A tryptophan in a surface loop marks one edge of the binding site on this bacterial glyoxalase. Beside it, strands and loops present a patch of valine, isoleucine and alanine side chains, bordered by polar groups. A minibinder of 90 residues covers the site with its N-terminal loop and its first and third helices.

The target sequence is: MKKLFQTSSLVSVLNVSDYTVALTWYSAWLGEPDETPMDGMAEWRIADNAWLQLDATAETVKPSAAIIGVNNLAACRTALLEAGIAVGEIQDWEVVLSCDLHDPDGNQISLAQIISQQ

The binder starts as: NPSADSSLAGPGSPAFAAFLFNQLNQEVLDNLARKYREARERGDEELAREHLRKYRAVERAIDRRLGERGMPRTIAEVKAFYRELLALVN

Structure prediction before any mutation:
């Protein structure tokens, strides 16, 4: 099966209820937003052609999730804790290390470090 | 709803298993492609052919796994398949 068209980027949209609260939470580990497209919306470029968007403009908030790959999960977790972000324990599945964050609205961020056996 | 978060994208979810499956498979294929290129650059045609053969075998194993049993839904299923791939390349 052939890809029918080319794509160039992805934006993962996370709906939040209180923009200021959520912005503070995400900025604590992502830094200042890379873009602020409009009031109640912020975006961070988390990888080449991949963006995470905070969106407070939606009428209803239904929690969603993102999986973000990292190169050194232990270092990421330490940095998150130092920034005051609650983060789960590192779960060791041999081929992957993972830990979970939950933003103020229950959106889940799963950080994952692939452990190559090569 | 924070109480449902493990079913969304946590390590117990099918989404996480699918992510892991694709990542590990790509790393195996990328490593073989790199070894193939290095062998070709050295003029070691026998070794290059061996890496290409393994690359094709991994591609076929992935296609077979998906065609016969579908996408793994648990980390345990992904680990079992990854061990099969490692056996093909060692």
């Amino acid at each position: 099966m052939k890809k029918l068209f080319q794509t160039s980027s992805l934006v993962s949209v996370l709906n939040v209820s209180d923009y200021t609260v959520a912005l503070t939470w995400y900025s604590a580990w992502l830094g200042e937003p890379d873009e602020t497209p409009m009031d109640g919306m912020a975006e961070w470029r988390i990888a080449d052609n991949a963006w995470l968007q905070l969106d407070a403009t939606a009428e209803t908030v239904k929690p969603s999730a993102a999986i973000i790959g990292v190169n050194n999960l232990a270092a990421c977790r330490t940095a998150l804790l130092e920034a005051g972000i609650a983060v789960g324990e590192i779960q060791d599945w041999e081929v992957v290390l993972s830990c979970d964050l939950h933003d103020p609205d229950g959106n889940q961020i799963s950080l994952a470090q692939i452990i190559s056996q090569q | 709803n924070p109480s449902a978060d493990s079913s969304l994208a946590g390590p117990g979810s099918p989404a996480f298993a699918a992510f892991l499956f694709n990542q590990l498979n790509q790393e195996v294929l990328d490593n073989l492609a790199r070894k193939y290129r290095e062998a070709r650059e050295r003029g070691d045609e026998e070794l290059a052919r061996e890496h290409l053969r393994k690359y094709r075998a991994v591609e076929r194993a992935i296609d077979r796994r998906l065609g016969e049993r579908g996408m793994p839904r648990t980390i345990a299923e992904v680990k079992a398949f990854y061990r099969e791939l490692l056996a093909l390349v060692n």

All the structures and effects on binding described here come from computation rather than experiment.

At the start, binder residues P11 and I75 rest against that tryptophan, W93. Helix 1 lays F16, F19, L20 and L24 across the target's hydrophobic patch, while K79 of helix 3 forms a salt bridge with target E94. Each round alters the working design, meaning the best one so far, and is compared with it.

Round 1 makes the substitution D5S in the binder's N-terminal loop, where the aspartate has no lasting contact with the target. Predicted binding is essentially unchanged. The serine finds no partner either, and D5 stays.

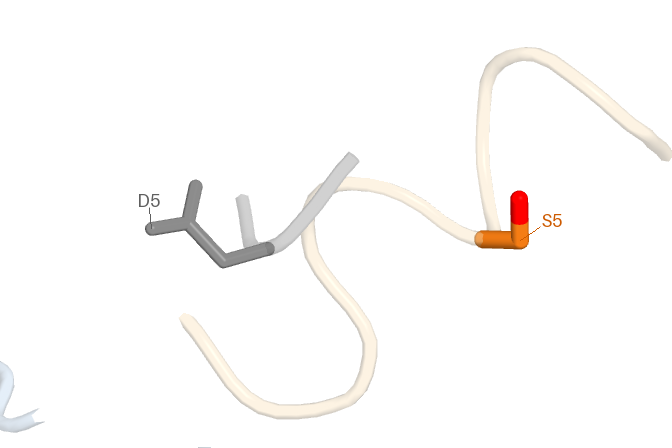
D5S, with the old binder laid onto the new pose, the old side chain gray and the new one orange; target residues, blue in close-ups, are too distant to appear here. Here and below, any dashes link polar atoms that lie close in one sampled model; a bond that most other predictions lack is treated as absent in the text.

Round 2 combines A9D, F19W and N31G. In the binder's loop, A9 touches target I67 and makes backbone hydrogen bonds to Q108 and S110. On helix 1, F19 lies against target I67, A112 and I114, and N31 hydrogen-bonds to target Q118. Predicted affinity falls, and the set is dropped. W19 keeps the phenylalanine's partners, but D9 trades the alanine's contacts for target A65, G31 only grazes Q118, and binder L24 leaves I114. The lost hydrogen bonds are a plausible cause, although no substitution is tested separately.

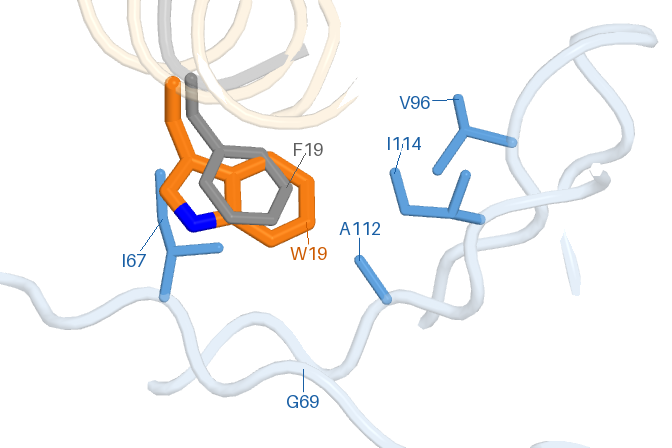
F19W among target residues I67, G69, V96, A112 and I114.

Round 3 introduces S6D, A9S and Q23E. Binder S6 has no regular partner, A9 holds the loop against the target's strands, and Q23 in helix 1 leans on target I114. This variant is expected to be a stronger binder and becomes the working design. S9 preserves the alanine's contacts and adds a hydrogen bond to target S110, as a small hydroxyl-bearing side chain can. D6 remains free and E23 still meets I114. Elsewhere, binder E27 gains a hydrogen bond to target S116, while binder L86 loses target Q117. The new hydrogen bonds may explain the gain, which belongs to the set as a whole.

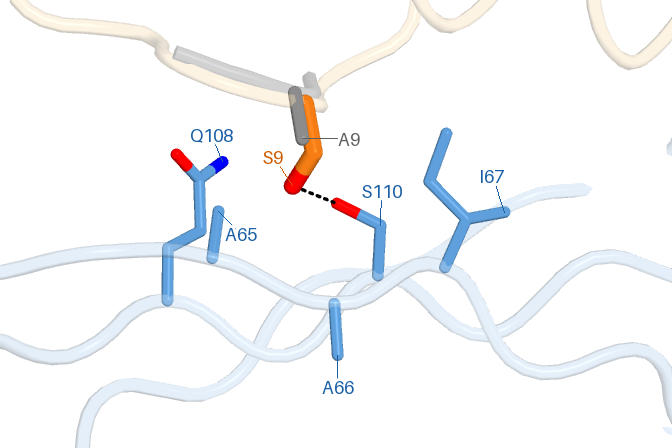
A9S beside target residues A65, A66, I67, Q108 and S110.

Round 4 tests S7F, replacing a loop serine that just brushes target Q108. The substitution is predicted to be harmful and is discarded. F7 finds no stable contact, and its neighbor L8 loses a backbone hydrogen bond to Q108. The bulky ring probably disturbs the loop without offering any packing in return.

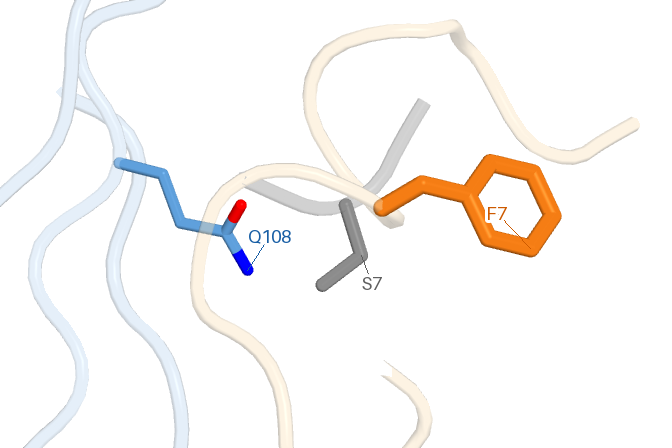
S7F near target residue Q108.

Round 5 makes E23F, where the binder's glutamate lies against target I114. Predicted affinity falls sharply, so E23 stays. An aromatic ring might seem a natural partner for isoleucine, but the variant cannot be placed on the target with confidence, leaving no reliable contacts to explain the loss.

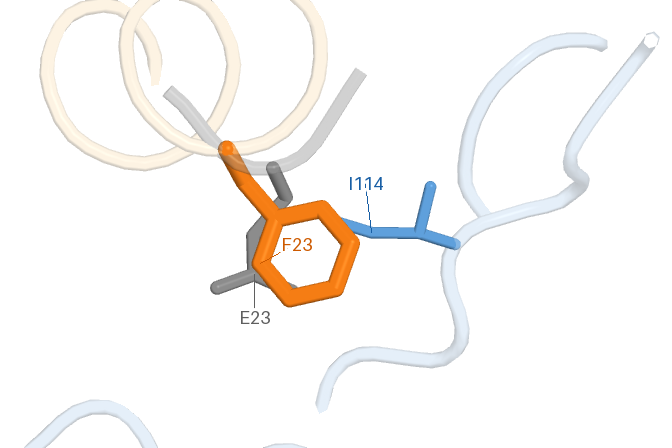
E23F with target residue I114.

Round 6 tries E23D at the same contact with target I114. Predicted binding is weaker, and glutamate is again retained. The aspartate still touches I114 and carries the same charge, so side-chain length may matter, though the contacts do not show how.

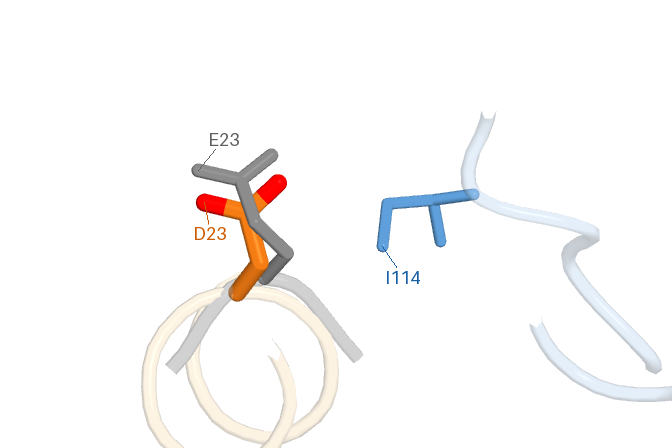
E23D next to target residue I114.

Round 7 turns to S9Y. The binder's serine touches target I67 and hydrogen-bonds to Q108 and S110. Predicted affinity decreases, and the variant is set aside. Y9 touches only target A65, while binder L8 loses its packing against target S64 and A65 and its backbone bond to Q108. The ring appears too large to let the loop lie close to the strands.

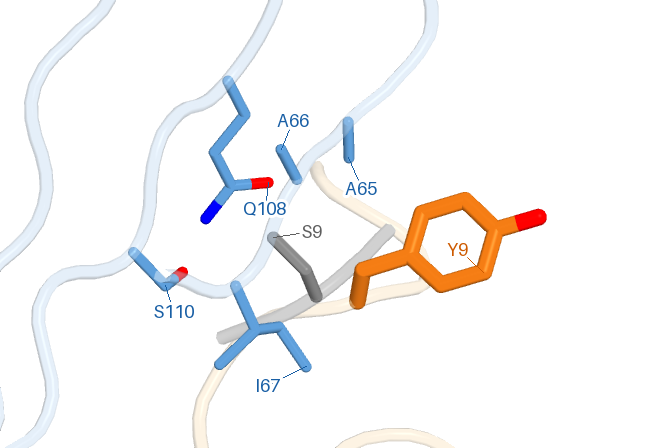
S9Y with target residues A65, A66, I67, Q108 and S110.

Round 8 brings together F19Y, E23F and Y82L. In the working design, F19 contacts target I67 and A112, and E23 contacts I114. Y82, on helix 3, rests against target V95 and Q117 and hydrogen-bonds to the Q117 backbone. The combination is expected to be a weaker binder and is not kept.

Y19 now touches I67 and I114, and F23 this time settles against I114. L82 still reaches Q117 but loses V95 and, lacking a hydroxyl, the hydrogen bond. Binder P11, L20 and E27 gain contacts, while K79 and L86 lose some packing. Removing the tyrosine may contribute, but E23F is already unfavorable alone, so the cost of Y82L is uncertain.

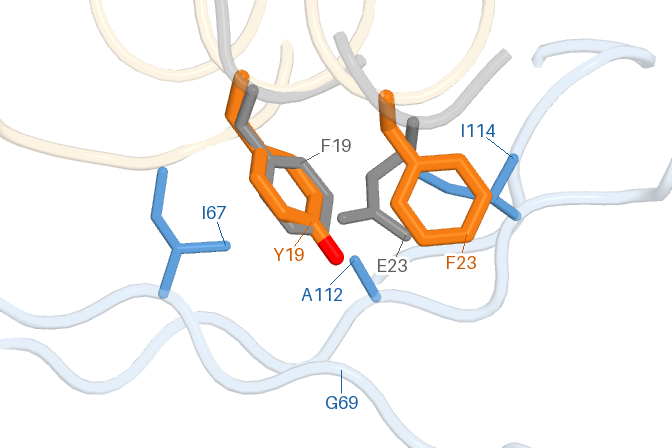
F19Y and E23F with target residues I67, G69, A112 and I114.

Round 9 makes S9L, replacing the serine that sits against target I67 and bonds to Q108 and S110. Predicted binding is much weaker, and serine stays. L9 touches target A65, A66 and I67 and keeps the backbone bond to Q108, but all hydrogen bonding to S110 disappears. Extra hydrophobic contact seems a poor exchange for that polar fit.

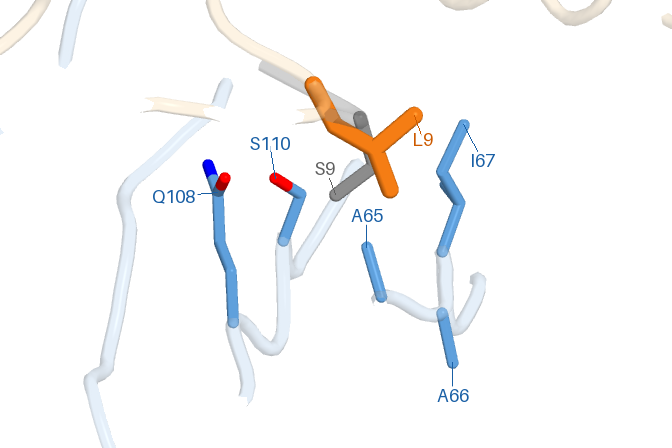
S9L alongside target residues A65, A66, I67, Q108 and S110.

Round 10 tests S9R at the same junction with target I67, Q108 and S110. Predicted affinity falls, leaving the working design as it is. R9 touches A65 and I67 without the serine's hydrogen bonds, and binder L8 loses its hold as it does with tyrosine. A new salt bridge between binder R83 and target E94 evidently does not compensate. Size is again the likely difficulty.

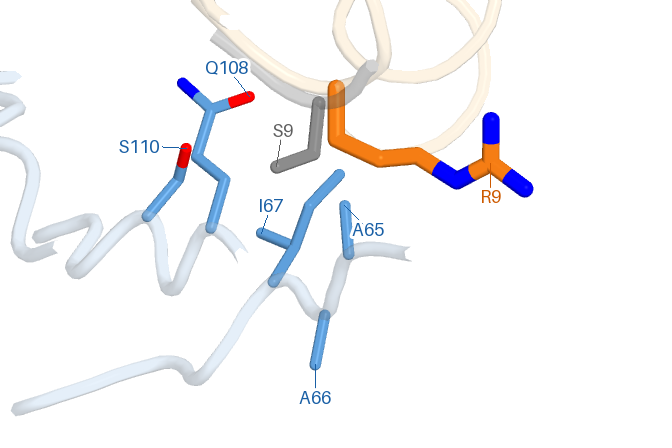
S9R with target residues A65, A66, I67, Q108 and S110.

Round 11 pairs the reversions D6S and S9A with F19W. Binder D6 has no steady partner, S9 bonds to target Q108 and S110, and F19 touches target I67 and A112. The set is predicted to be harmless, but brings no gain and is not adopted. S6 skims Q108, A9 keeps the backbone bonds while giving up the side-chain bond to S110, and W19 adds target I114. A loss at position 9 and a gain at 19 might cancel, or both might be small.

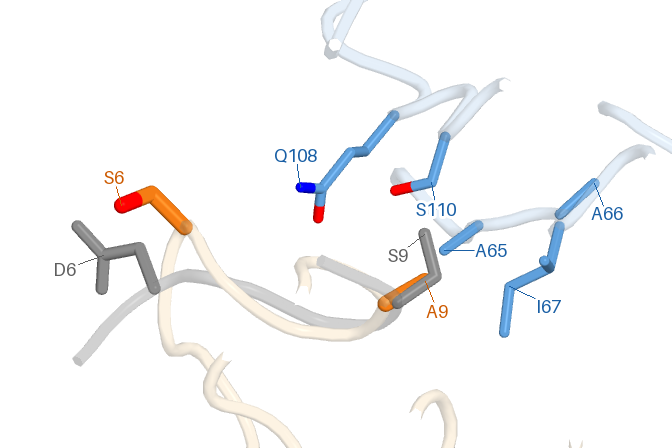
S9A and D6S with target residues A65, A66, I67, Q108 and S110.

Round 12 combines V28Q and K79W. On helix 1, V28 hardly reaches target Q118, while on helix 3, K79 lies against target E94 and V95 and pairs with the charge of E94. Predicted affinity decreases steeply, and neither substitution is kept. Q28 bonds to the backbone of target Q117, but binder Y82 loses its own bond there along with its V95 contact, and binder N31 stops packing against Q118. W79 retains only V95. The broken salt bridge and the loosening of Y82 could both contribute.

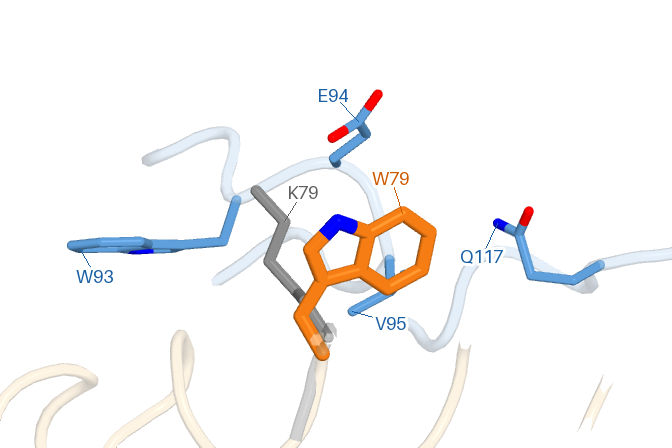
K79W with target residues W93, E94, V95 and Q117.

Round 13 makes E27D in helix 1, where the glutamate touches and hydrogen-bonds to target S116. Predicted affinity rises, and D27 enters the working design. The aspartate keeps the hydrogen bond and now lies against target I114, while binder L86 shifts from target Q118 to Q117. With one fewer methylene group, aspartate may make the same bond at a smaller cost in flexibility.

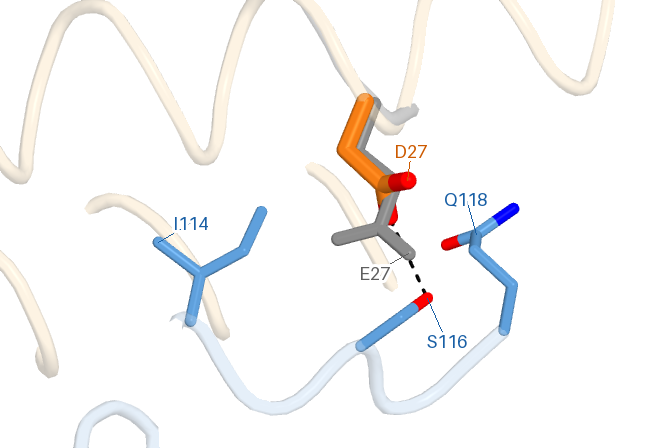
E27D with target residues I114, S116 and Q118.

Round 14 tries A15I at a helix 1 alanine that only grazes target I67. Predicted binding stays about the same, so A15 remains. Isoleucine also makes only glancing contact, suggesting that this position is too peripheral for the added bulk to help.

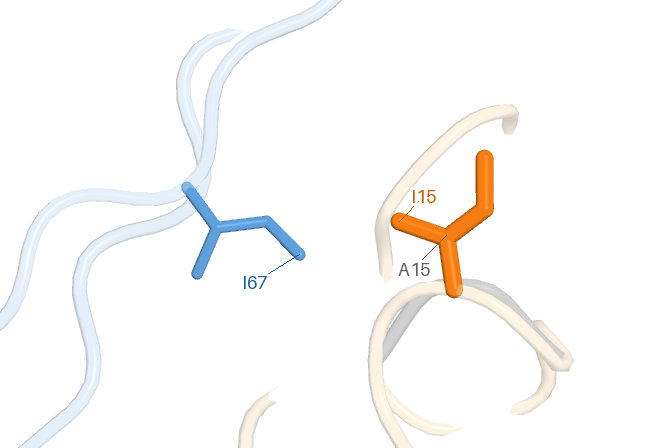
A15I near target residue I67.

Round 15 joins F19W with R73E. Binder F19 rests on target I67 and A112, whereas R73 sits in a binder loop with no lasting target contact. The pair is predicted to be helpful and is carried forward. W19 spans target I67, G69, A112 and I114, although binder L20 loses target V95. Glycine has no side chain, so G69 may leave room for the broad indole ring. However, the earlier sets containing W19 show neither this G69 contact nor a gain, and the charge reversal at 73 could act at a distance, so the credit cannot be divided.

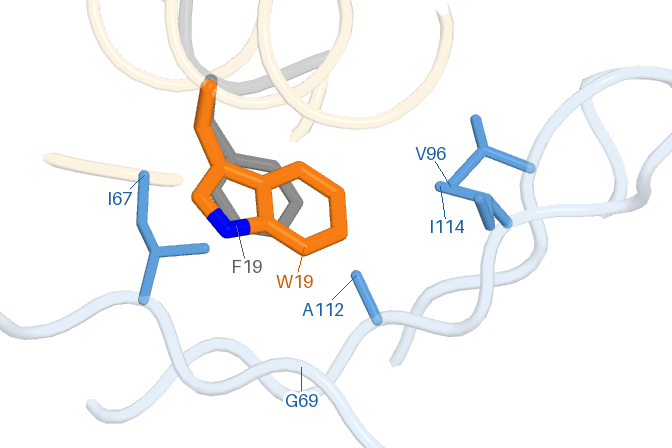
F19W with target residues I67, G69, V96, A112 and I114.

Round 16 makes S3E in the binder's N-terminal loop, with R49E and H51V in helix 2. None of the original residues has a steady contact with the target. Predicted affinity is effectively unchanged, and the set is not retained. The replacements also stay out of contact, which probably explains the lack of effect.

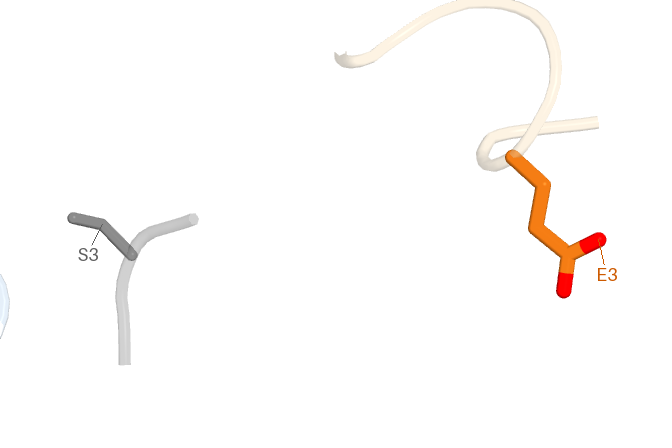
S3E, with the old binder laid onto the new pose and no target residue near enough to draw.

The best design overall is the one from round 15, carrying S6D, A9S, F19W, Q23E, E27D and R73E. It is expected to be a far stronger binder than the starting design, and its interface is modelled with confidence.

Its sequence is: NPSADDSLSGPGSPAFAAWLFNELNQDVLDNLARKYREARERGDEELAREHLRKYRAVERAIDRRLGERGMPETIAEVKAFYRELLALVN

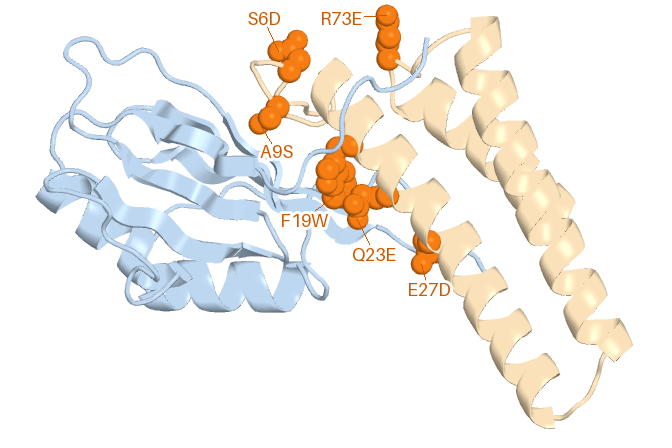
The whole final complex, with the target pale blue, the binder pale orange and the side chains that differ from the start as orange spheres.

Against this target, the predictions favor a hydrophobic center bordered by closely fitted polar contacts. Binder F16, W19, L20 and L24 supply aromatic and aliphatic surface for target I67, V95, V96, A112 and I114, while binder P11 and I75 meet W93. Of these binder positions only 19 is varied, and tryptophan is favored there in combination with R73E. Position 9 needs a small residue, serine or alanine, that lets the loop backbone bond to target Q108 and S110. Along helix 1, glutamate is preferred to aspartate or phenylalanine at 23, whereas the shorter aspartate is preferred at 27, facing target S116. On helix 3, the predictions support keeping a lysine at 79 for target E94 and a tyrosine at 82 for the Q117 backbone, though that evidence comes from combined substitutions.

The changes to avoid are larger side chains at binder position 9, a bulky ring at 7, and exchanges that sacrifice hydrogen bonds or the salt bridge for hydrophobic bulk. Substitutions confined to positions at the fringe of the interface or outside it leave predicted binding much as it is.